The target was acylphosphatase from Lactobacillales, a small enzyme that hydrolyses acyl phosphates.

Target sequence: MKAVKIIVKGLVQGVGFRYTTKMLADELKIKGKVVNMPDGSVYIEAQSTDEASLEQFIAGVESSPSPAGRVDEMEVSEMKPKEYSRFSVIYR

The site centred on the Q13–G16 loop and the adjoining helix bearing R18, Y19, T20 and M23. Around them lay strand residues L11 and N36 and the loops carrying P67, A68, Y91 and R92. The binder was an antibody Fv, numbered here sequentially along each chain.

Starting design: VH: QVQLQESGPGLVKPSQTLSLTCSFSGFSLSDDDVGVGWIRQPSGKGLEWLAHIYYQGEKVYNPSLKSRLTISKDTSKNQVSLKITSVTAADTAVYFCAHLDEDLLALDYWGQGTLVTVSS VL: DIQMTQSTSSLSASVGDRVTITCRASQSLGIFVNWYQQKPGKAVKLLIYYASNLQSGVPSRFSGSGSGTDYTLTISSLQQEDFATYFCQQAYTLLFTFGQGTKLEIK

The predicted pose of the binder on its target:
């Protein structure tokens, strides 16, 4: 099980980014969450037992899963896996 | 429970500014998945999207009309306003406001519309 | 500038018919097409989002499909309340555009 934190900046709120990120995660069987942050960024936690699927997810996020969105910056760091049963959109 | 209602002047003279207000209930523009948009429909014609505004204040305008449009919000009053400057007969239409779901990019709840006639 | 074309401006049909309404995009839009219903004197209603997902409260006789340039809305067994005008809308960009509408009439 490998888990990452992802912070994306750019045109990532108001563009369907969270829902399309969830669609990509579900396609790749990624568990975790996606959250809009107050500073306009999007925060993602993503985990999988399949490293190749997790790498495909990260690449898909960087390219923006929504055609209306644009990722200008992305930071990826490792984290400890959590008890995720699904990938969820989280509202504040 | 989501409800939106448009209000406007009914009749506007050419070259004047058309002002519209959308009053809504059942949601707040402080909610992080919410926008409000304006759409118009001339008699017997299709739908034309005009503008929308998101909860953080970001605004998107129809490029063909952008120089004449101003959208604004008053979150404490649950209101969104649209102004259209320098109106002509081509601006005669029913004007709708609608709730925009940011995750779906869809106008999922609409008001009933208000008719605005531009006539000398 | 993304154009949405509904080449059929009106259709005549009877209660119980299967009806298909089409929409063509000027470029490939994937799933980023929504469908709306408009009745005279009523608020416009969202039917389908992301090409094929049924909005809450919409009867299951409505369905949508498409993933390239050609999109369809299908009513499997037409009911009296389904006589209305139907619009497709692109959500591929934030500069939303609608098709011209297809009016579904009795007979």
């Amino acid at each position: 099980m490998k888990a990452v934190k992802i912070i994306v900046k750019g045109l990532v709120q108001g563009v369907g980014f969270r829902y399309t990120t969830k669609m990509l995660a579900d396609e790749l069987k990624i568990k975790g969450k996606v959250v809009n942050m107050p500073d306009g960024s999007v925060y993602i936690e993503a985990q999988s037992t399949d490293e190749a699927s997790l790498e495909q997810f990260i690449a898909g996020v960087e390219s923006s899963p929504s055609p209306a969105g644009r990722v200008d910056e992305m930071e990826v760091s490792e984290m400890k896996p959590k008890e995720y049963s699904r990938f969820s959109v989280i509202y504040r | 429970q989501v409800q939106l209602q448009e209000s406007g002047p009914g009749l506007v003279k050419p070259s004047q500014t058309l002002s519209l207000t959308c009053s809504f209930s059942g949601f707040s523009l402080s909610d992080d998945d919410v926008g409000v948009g304006w759409i118009r429909q001339p008699s017997g014609k299709g739908l034309e999207w005009l503008a929308h505004i998101y909860y953080q204040g970001e605004k998107v305008y129809n490029p063909s009309l952008k120089s004449r449009l101003t959208i604004s919000k008053d979150t404490s009053k649950n209101q969104v306003s649209l102004k259209i400057t320098s109106v002509t007969a081509a601006d005669t239409a029913v004007y709708f406001c609608a709730h925009l779901d940011e995750d779906l990019l869809a106008l999922d709840y609409w008001g009933q519309g208000t008719l605005v006639t531009v006539s000398s | 500038d993304i154009q949405m074309t509904q080449s059929t401006s009106s259709l005549s049909a009877s209660v119980g018919d299967r009806v298909t309404i089409t929409c063509r995009a000027s470029q490939s839009l994937g799933i980023f097409v929504n469908w709306y219903q408009q009745k005279p004197g009523k608020a416009v209603k969202l039917l389908i989002y992301y090409a094929s997902n049924l909005q809450s409260g919409v009867p299951s006789r409505f369905s949508g499909s498409g993933s390239g340039t050609d999109y369809t809305l299908t009513i499997s067994s037409l009911q009296q309340e389904d006589f209305a005008t139907y619009f497709c809308q692109q959500a591929y960009t934030l500069l939303f555009t609608f098709g011209q509408g297809t009016k579904l009439e009795i007979k």

Every structure and binding effect described here was computed rather than measured and, however plausible, remains a prediction. Each variant was built from, and compared with, the best design so far, called the incumbent.

Heavy-chain E102N with L104R was predicted to bind about as well as the start, which remained the incumbent. In CDR-H3, the asparagine kept the backbone hydrogen bond to target G16 but lost the bond to G14, and the arginine gave up the leucine's packing against target Y19. Neither lost contact appeared essential.

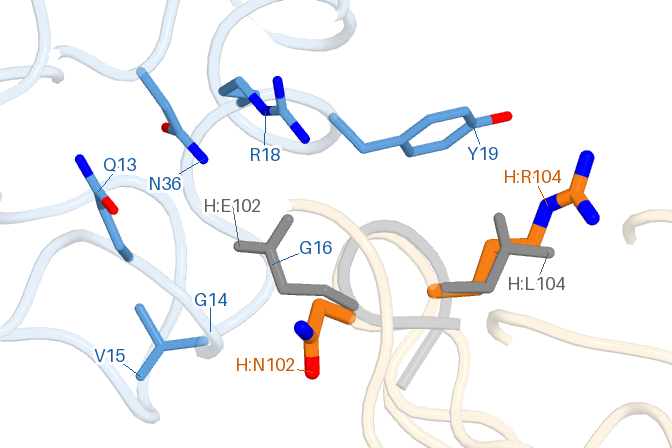
Heavy-chain E102N and L104R near target G14, G16 and Y19, with old side chains gray, new ones orange and target residues blue. Here and below, any dashes link polar atoms that lie close in one sampled model; the discussion ignores those that don't recur across predictions.

A variant combining heavy-chain D32Y and Y55S with light-chain F32Y was predicted to bind worse. Heavy-chain Y32, in CDR-H1, rested against target R92 but lacked the aspartate's salt bridge to R18, and CDR-H2 lost its hydrogen bonding to target Q13. New links from light-chain Y32 to the target's P65 backbone and from heavy-chain D33 to R18 apparently did not compensate.

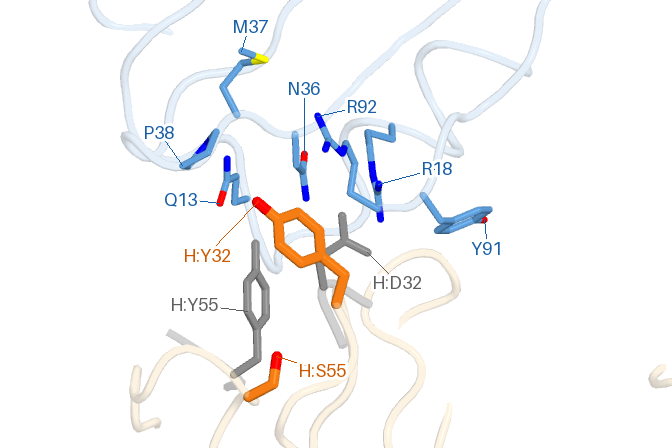
Heavy-chain D32Y and Y55S beside target Q13, R18 and R92.

Light-chain I31R left predicted binding essentially unchanged and was not kept. This CDR-L1 position stopped touching target M23, while light-chain N53 gained a hydrogen bond to target Y19. Either the hydrophobic contact mattered little or the new bond offset its loss.

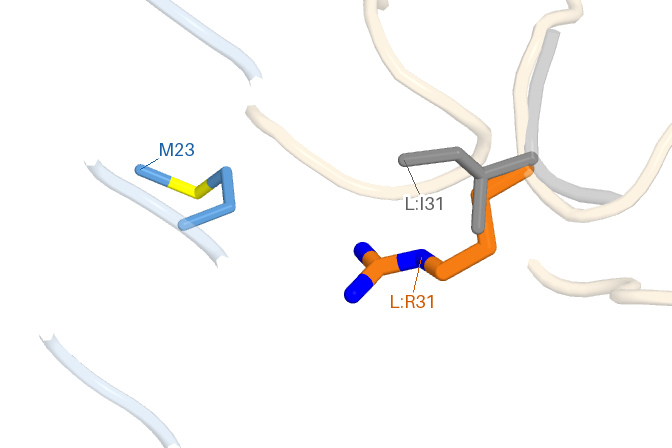
Light-chain I31R beside target M23.

With heavy-chain E102G, the antibody was predicted to bind better, and this variant became the incumbent. Glycine gave up the glutamate's contacts with target G14 but kept the backbone bond to G16, which needs no side chain. Some packing was lost elsewhere, yet heavy-chain D32 gained a hydrogen bond to target N36, and heavy-chain D33 engaged the target's G14 backbone and R18. A smaller, more flexible residue may have let these aspartates settle against the site.

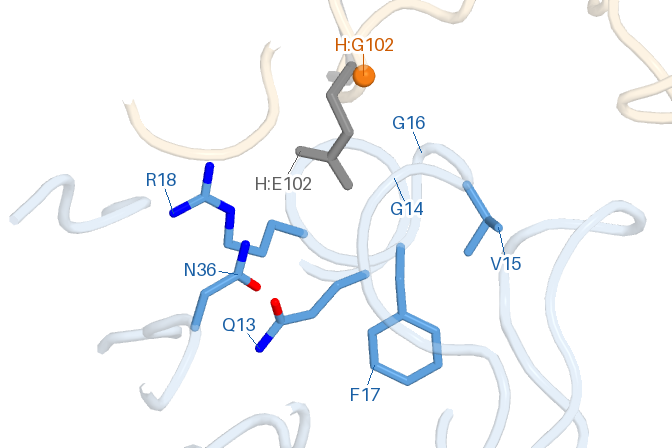
Heavy-chain E102G among target G14, G16, R18 and N36.

Heavy-chain Q56H, G57D and G102E together were predicted to bind worse. The restored glutamate regained its contacts with target G14 and formed a salt bridge to R18, but CDR-H1 lost its hydrogen bonds to target N36 and G14. The changed CDR-H2 positions had little or no contact either way. The result fitted a preference for glycine at heavy-chain 102, though the other changes may have contributed.

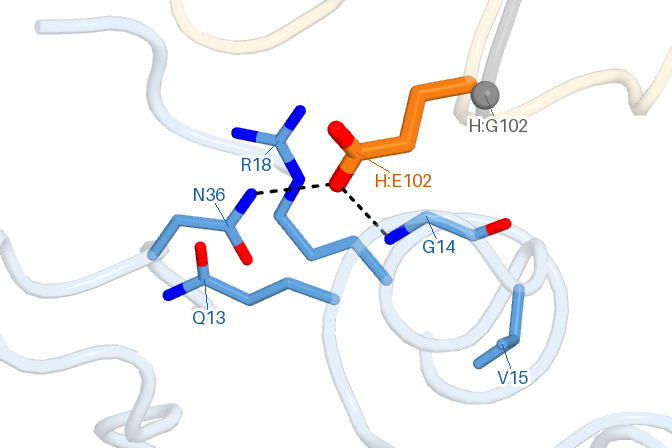
Heavy-chain G102E near target G14, R18 and N36.

Heavy-chain G102L and L105E, joined by light-chain F32W, gave a variant predicted to bind far worse. It could not be placed reliably on the target, so its contacts were unknown. Plausibly, leucine crowded the close backbone approach to target G16, or glutamate put a charge where heavy-chain L105 had covered the target's hydrophobic V15.

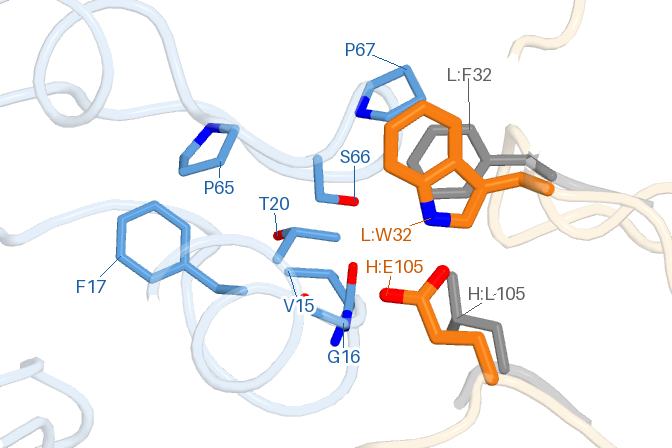
Light-chain F32W and heavy-chain L105E, overlaid on the incumbent's pose, near target V15, T20 and P67.

The light-chain pair Y49V and Y92I was predicted to bind worse. The framework valine lost a glancing contact with target Y19. In CDR-L3, isoleucine still lay against target P67, but the backbone bond to A68 disappeared, as did the packing of light-chain L94 against target V15 and A68. The branched side chain may have shifted this loop.

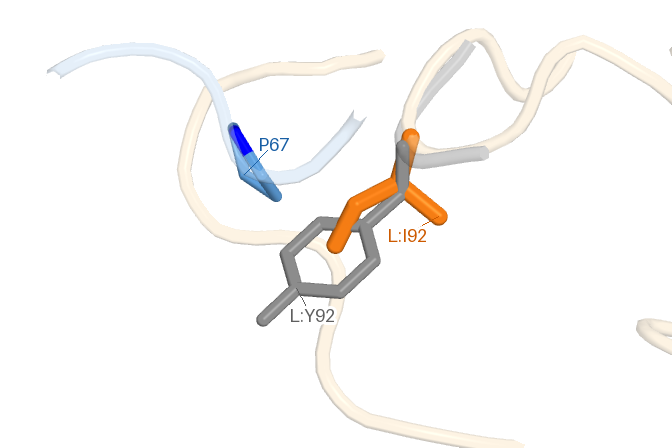
Light-chain Y92I beside target P67.

When heavy-chain D32K and D33Y were combined with light-chain Y50H, the antibody was predicted to bind far worse. No dependable model of the complex emerged. Both aspartates had formed salt bridges with target R18, so removing them and adding a positive charge was a likely cause, although replacing the tyrosine that met target Y19 could also have hurt.

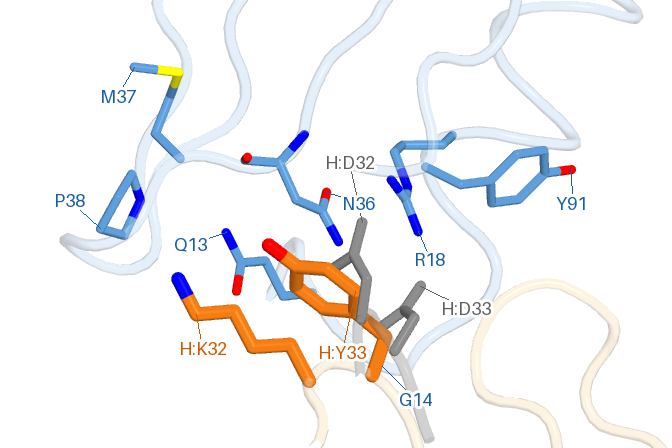
Heavy-chain D32K and D33Y near target G14, R18 and N36.

Heavy-chain Y54Q with light-chain F32W was predicted to bind worse. The glutamine preserved the tyrosine's contacts with target G14, and the tryptophan still covered target T20 and P67, so the direct contacts did not explain the result. Elsewhere, heavy-chain L104 left target Y19 and light-chain L94 left target V15, suggesting a poorer overall fit.

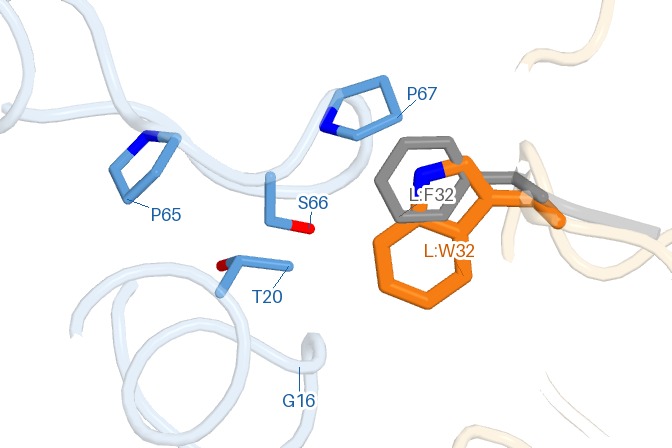
Light-chain F32W beside target T20 and P67.

Heavy-chain L105I made no appreciable difference to predicted binding, and the incumbent stood. Isoleucine retained the packing against target V15 and reached G16, while among other shifts heavy-chain D103 lost its hydrogen bond to target Y91. A similarly sized hydrophobic side chain seemed to serve equally well.

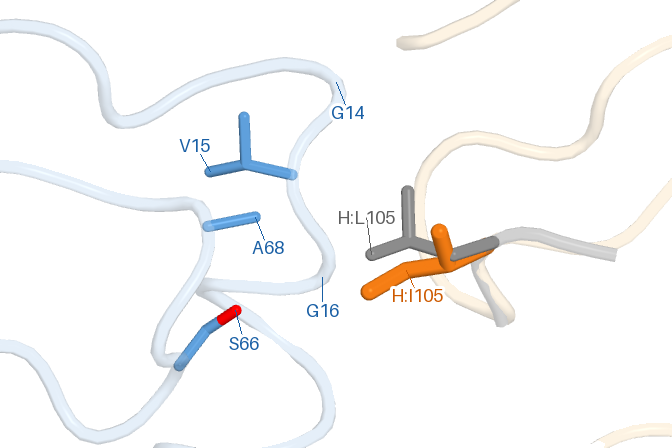
Heavy-chain L105I beside target V15 and G16.

The variant carrying heavy-chain D33Q and D103Y was predicted to bind worse. Glutamine only brushed the target, while tyrosine lay against target R18, Y19 and V89. Neither could replace the aspartates' salt bridges to R18, and heavy-chain D32 lost its bridge too. Aromatic packing appeared a poor substitute for charge pairing around this arginine.

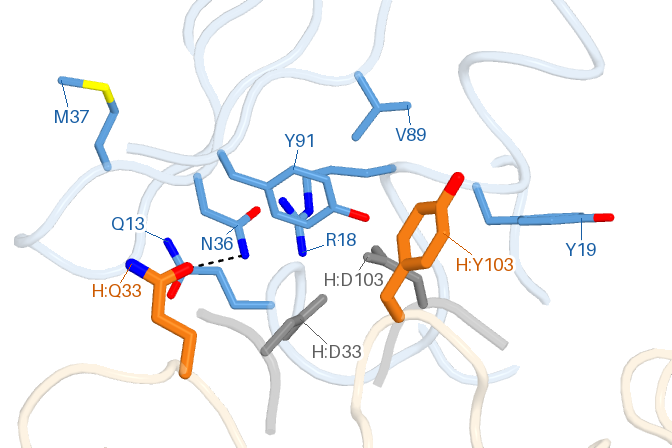
Heavy-chain D33Q and D103Y near target R18, Y19 and V89.

Heavy-chain Y55T and E58R, both in CDR-H2, produced a variant predicted to bind better, and both were carried forward. Threonine surrendered the tyrosine's hydrogen bonds to target Q13 and N36. Where glutamate had made no lasting contact, however, arginine lay along target L11 and hydrogen-bonded to the backbone of Q13 and G14. Its long reach and ability to donate bonds to backbone carbonyls offered a likely explanation, though neither change was tested alone.

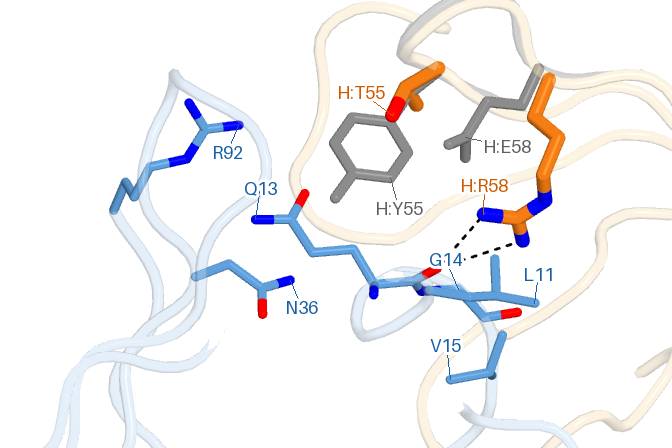
Heavy-chain Y55T and E58R near target L11, Q13 and G14.

With heavy-chain Y54L and D103S, the antibody was predicted to bind far worse. Leucine lost the tyrosine's hydrogen bond to the target's G14 backbone, and serine lost the aspartate's salt bridge to target R18 and hydrogen bond to Y91. Both new side chains merely grazed the surface. Light-chain L94 also lost its packing, so the disruption seemed to spread across the interface.

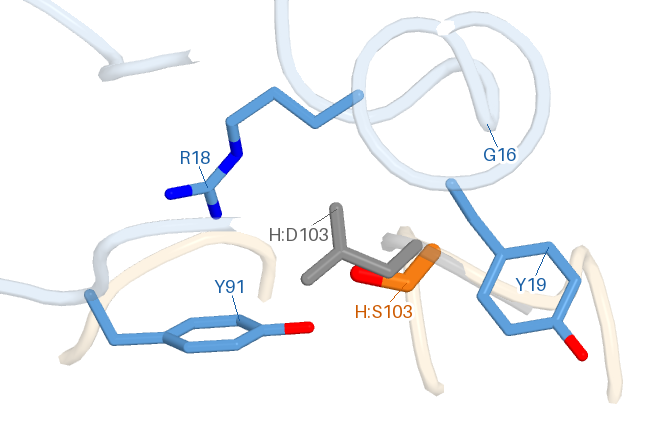
Heavy-chain D103S near target R18, Y19 and Y91.

A variant with heavy-chain D33G and L107F and light-chain A91H was predicted to bind better and became the incumbent. Glycine gave up the bonds to target G14 and R18, phenylalanine made no persistent target contact, and histidine only skimmed target A68. Heavy-chain L105 gained packing against target G16, as did light-chain Y50 against target T20. The changed residues' own contacts did not explain the gain, which may have reflected reshaped loops, and no single change could be credited.

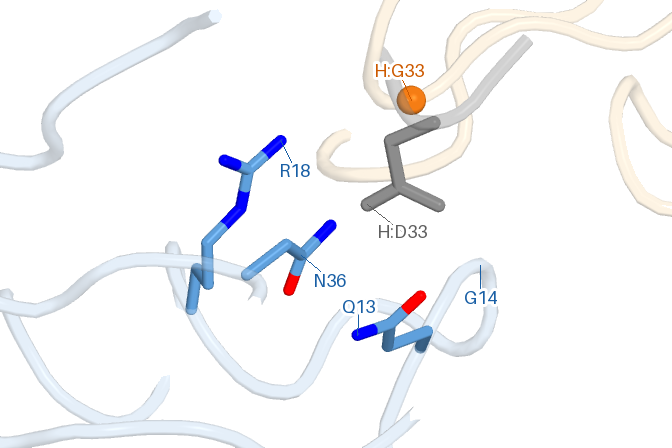
Heavy-chain D33G near target G14 and R18.

Light-chain F32L was predicted to bind about as well as the incumbent and was not adopted. Leucine held on to target P67 but not T20, and light-chain Y92 lost its backbone bond to target A68. Hydrophobic cover of the proline seemed sufficient, even without an aromatic ring.

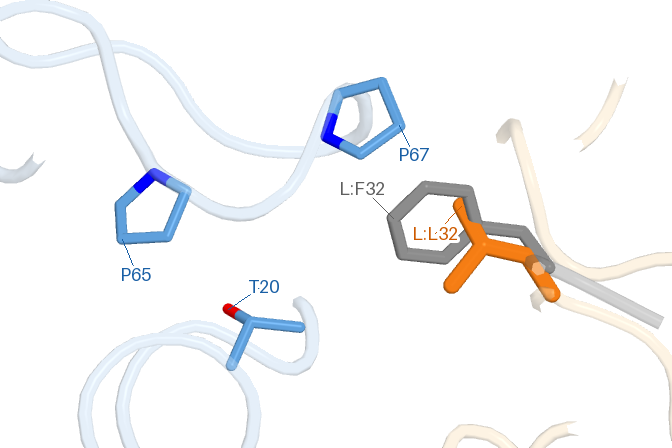
Light-chain F32L beside target T20 and P67.

Heavy-chain D32E with L105S was predicted to bind far worse. Glutamate kept the negative charge but only rested against target N36, losing the salt bridge to R18 and the hydrogen bonds to N36 and R92. Small, polar serine scarcely reached target V15 and G16, which leucine had covered. The longer acid, the lost hydrophobic contact or both could have been responsible.

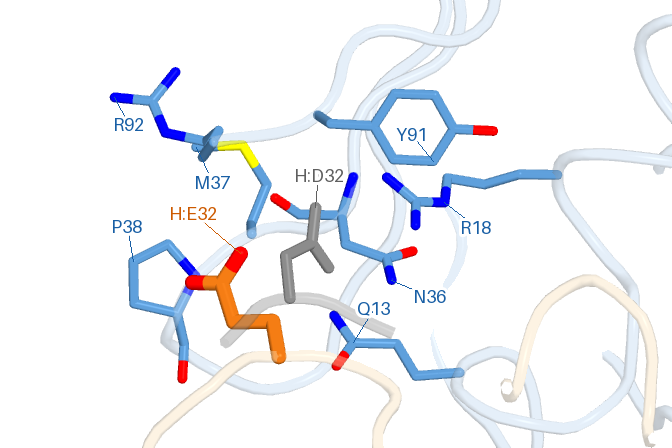
Heavy-chain D32E among target R18, N36, Y91 and R92.

The best design overall carried heavy-chain D33G, Y55T, E58R, E102G and L107F with light-chain A91H, and was predicted to bind far better than the start.

Final design: VH: QVQLQESGPGLVKPSQTLSLTCSFSGFSLSDDGVGVGWIRQPSGKGLEWLAHIYTQGRKVYNPSLKSRLTISKDTSKNQVSLKITSVTAADTAVYFCAHLDGDLLAFDYWGQGTLVTVSS VL: DIQMTQSTSSLSASVGDRVTITCRASQSLGIFVNWYQQKPGKAVKLLIYYASNLQSGVPSRFSGSGSGTDYTLTISSLQQEDFATYFCQQHYTLLFTFGQGTKLEIK

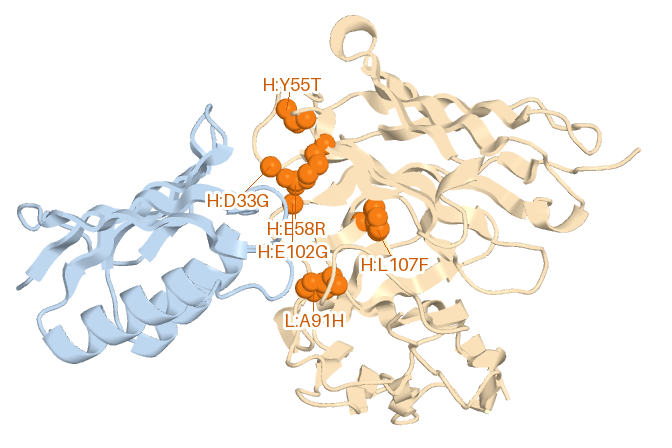
The whole final complex, with the target pale blue, the binder pale orange and side chains that differ from the start as orange spheres.

Against this target, the predictions favored short acidic side chains around R18, supplied by heavy-chain D32 and D103. Every variant replacing either was predicted to bind worse, though always alongside other changes, whereas heavy-chain D33 could be spared. Along the target's Q13–G16 loop, they favored hydrogen bonds to the backbone, made by glycine at heavy-chain 102, the only change to help when tested alone, and by heavy-chain Y54 and R58.

The predictions also favored hydrophobic cover, with leucine or isoleucine at heavy-chain 105 over target V15, and phenylalanine or leucine at light-chain 32 over target P67. The best design kept light-chain Y92 and L94 around target P67, A68 and V15, and light-chain Y49 and Y50 against target Y19, while light-chain 31 and heavy-chain 104 appeared tolerant. Judging from combined changes, the choices to avoid were positive or bulky replacements for the aspartates near target R18, a polar residue at heavy-chain 105 and tryptophan at light-chain 32.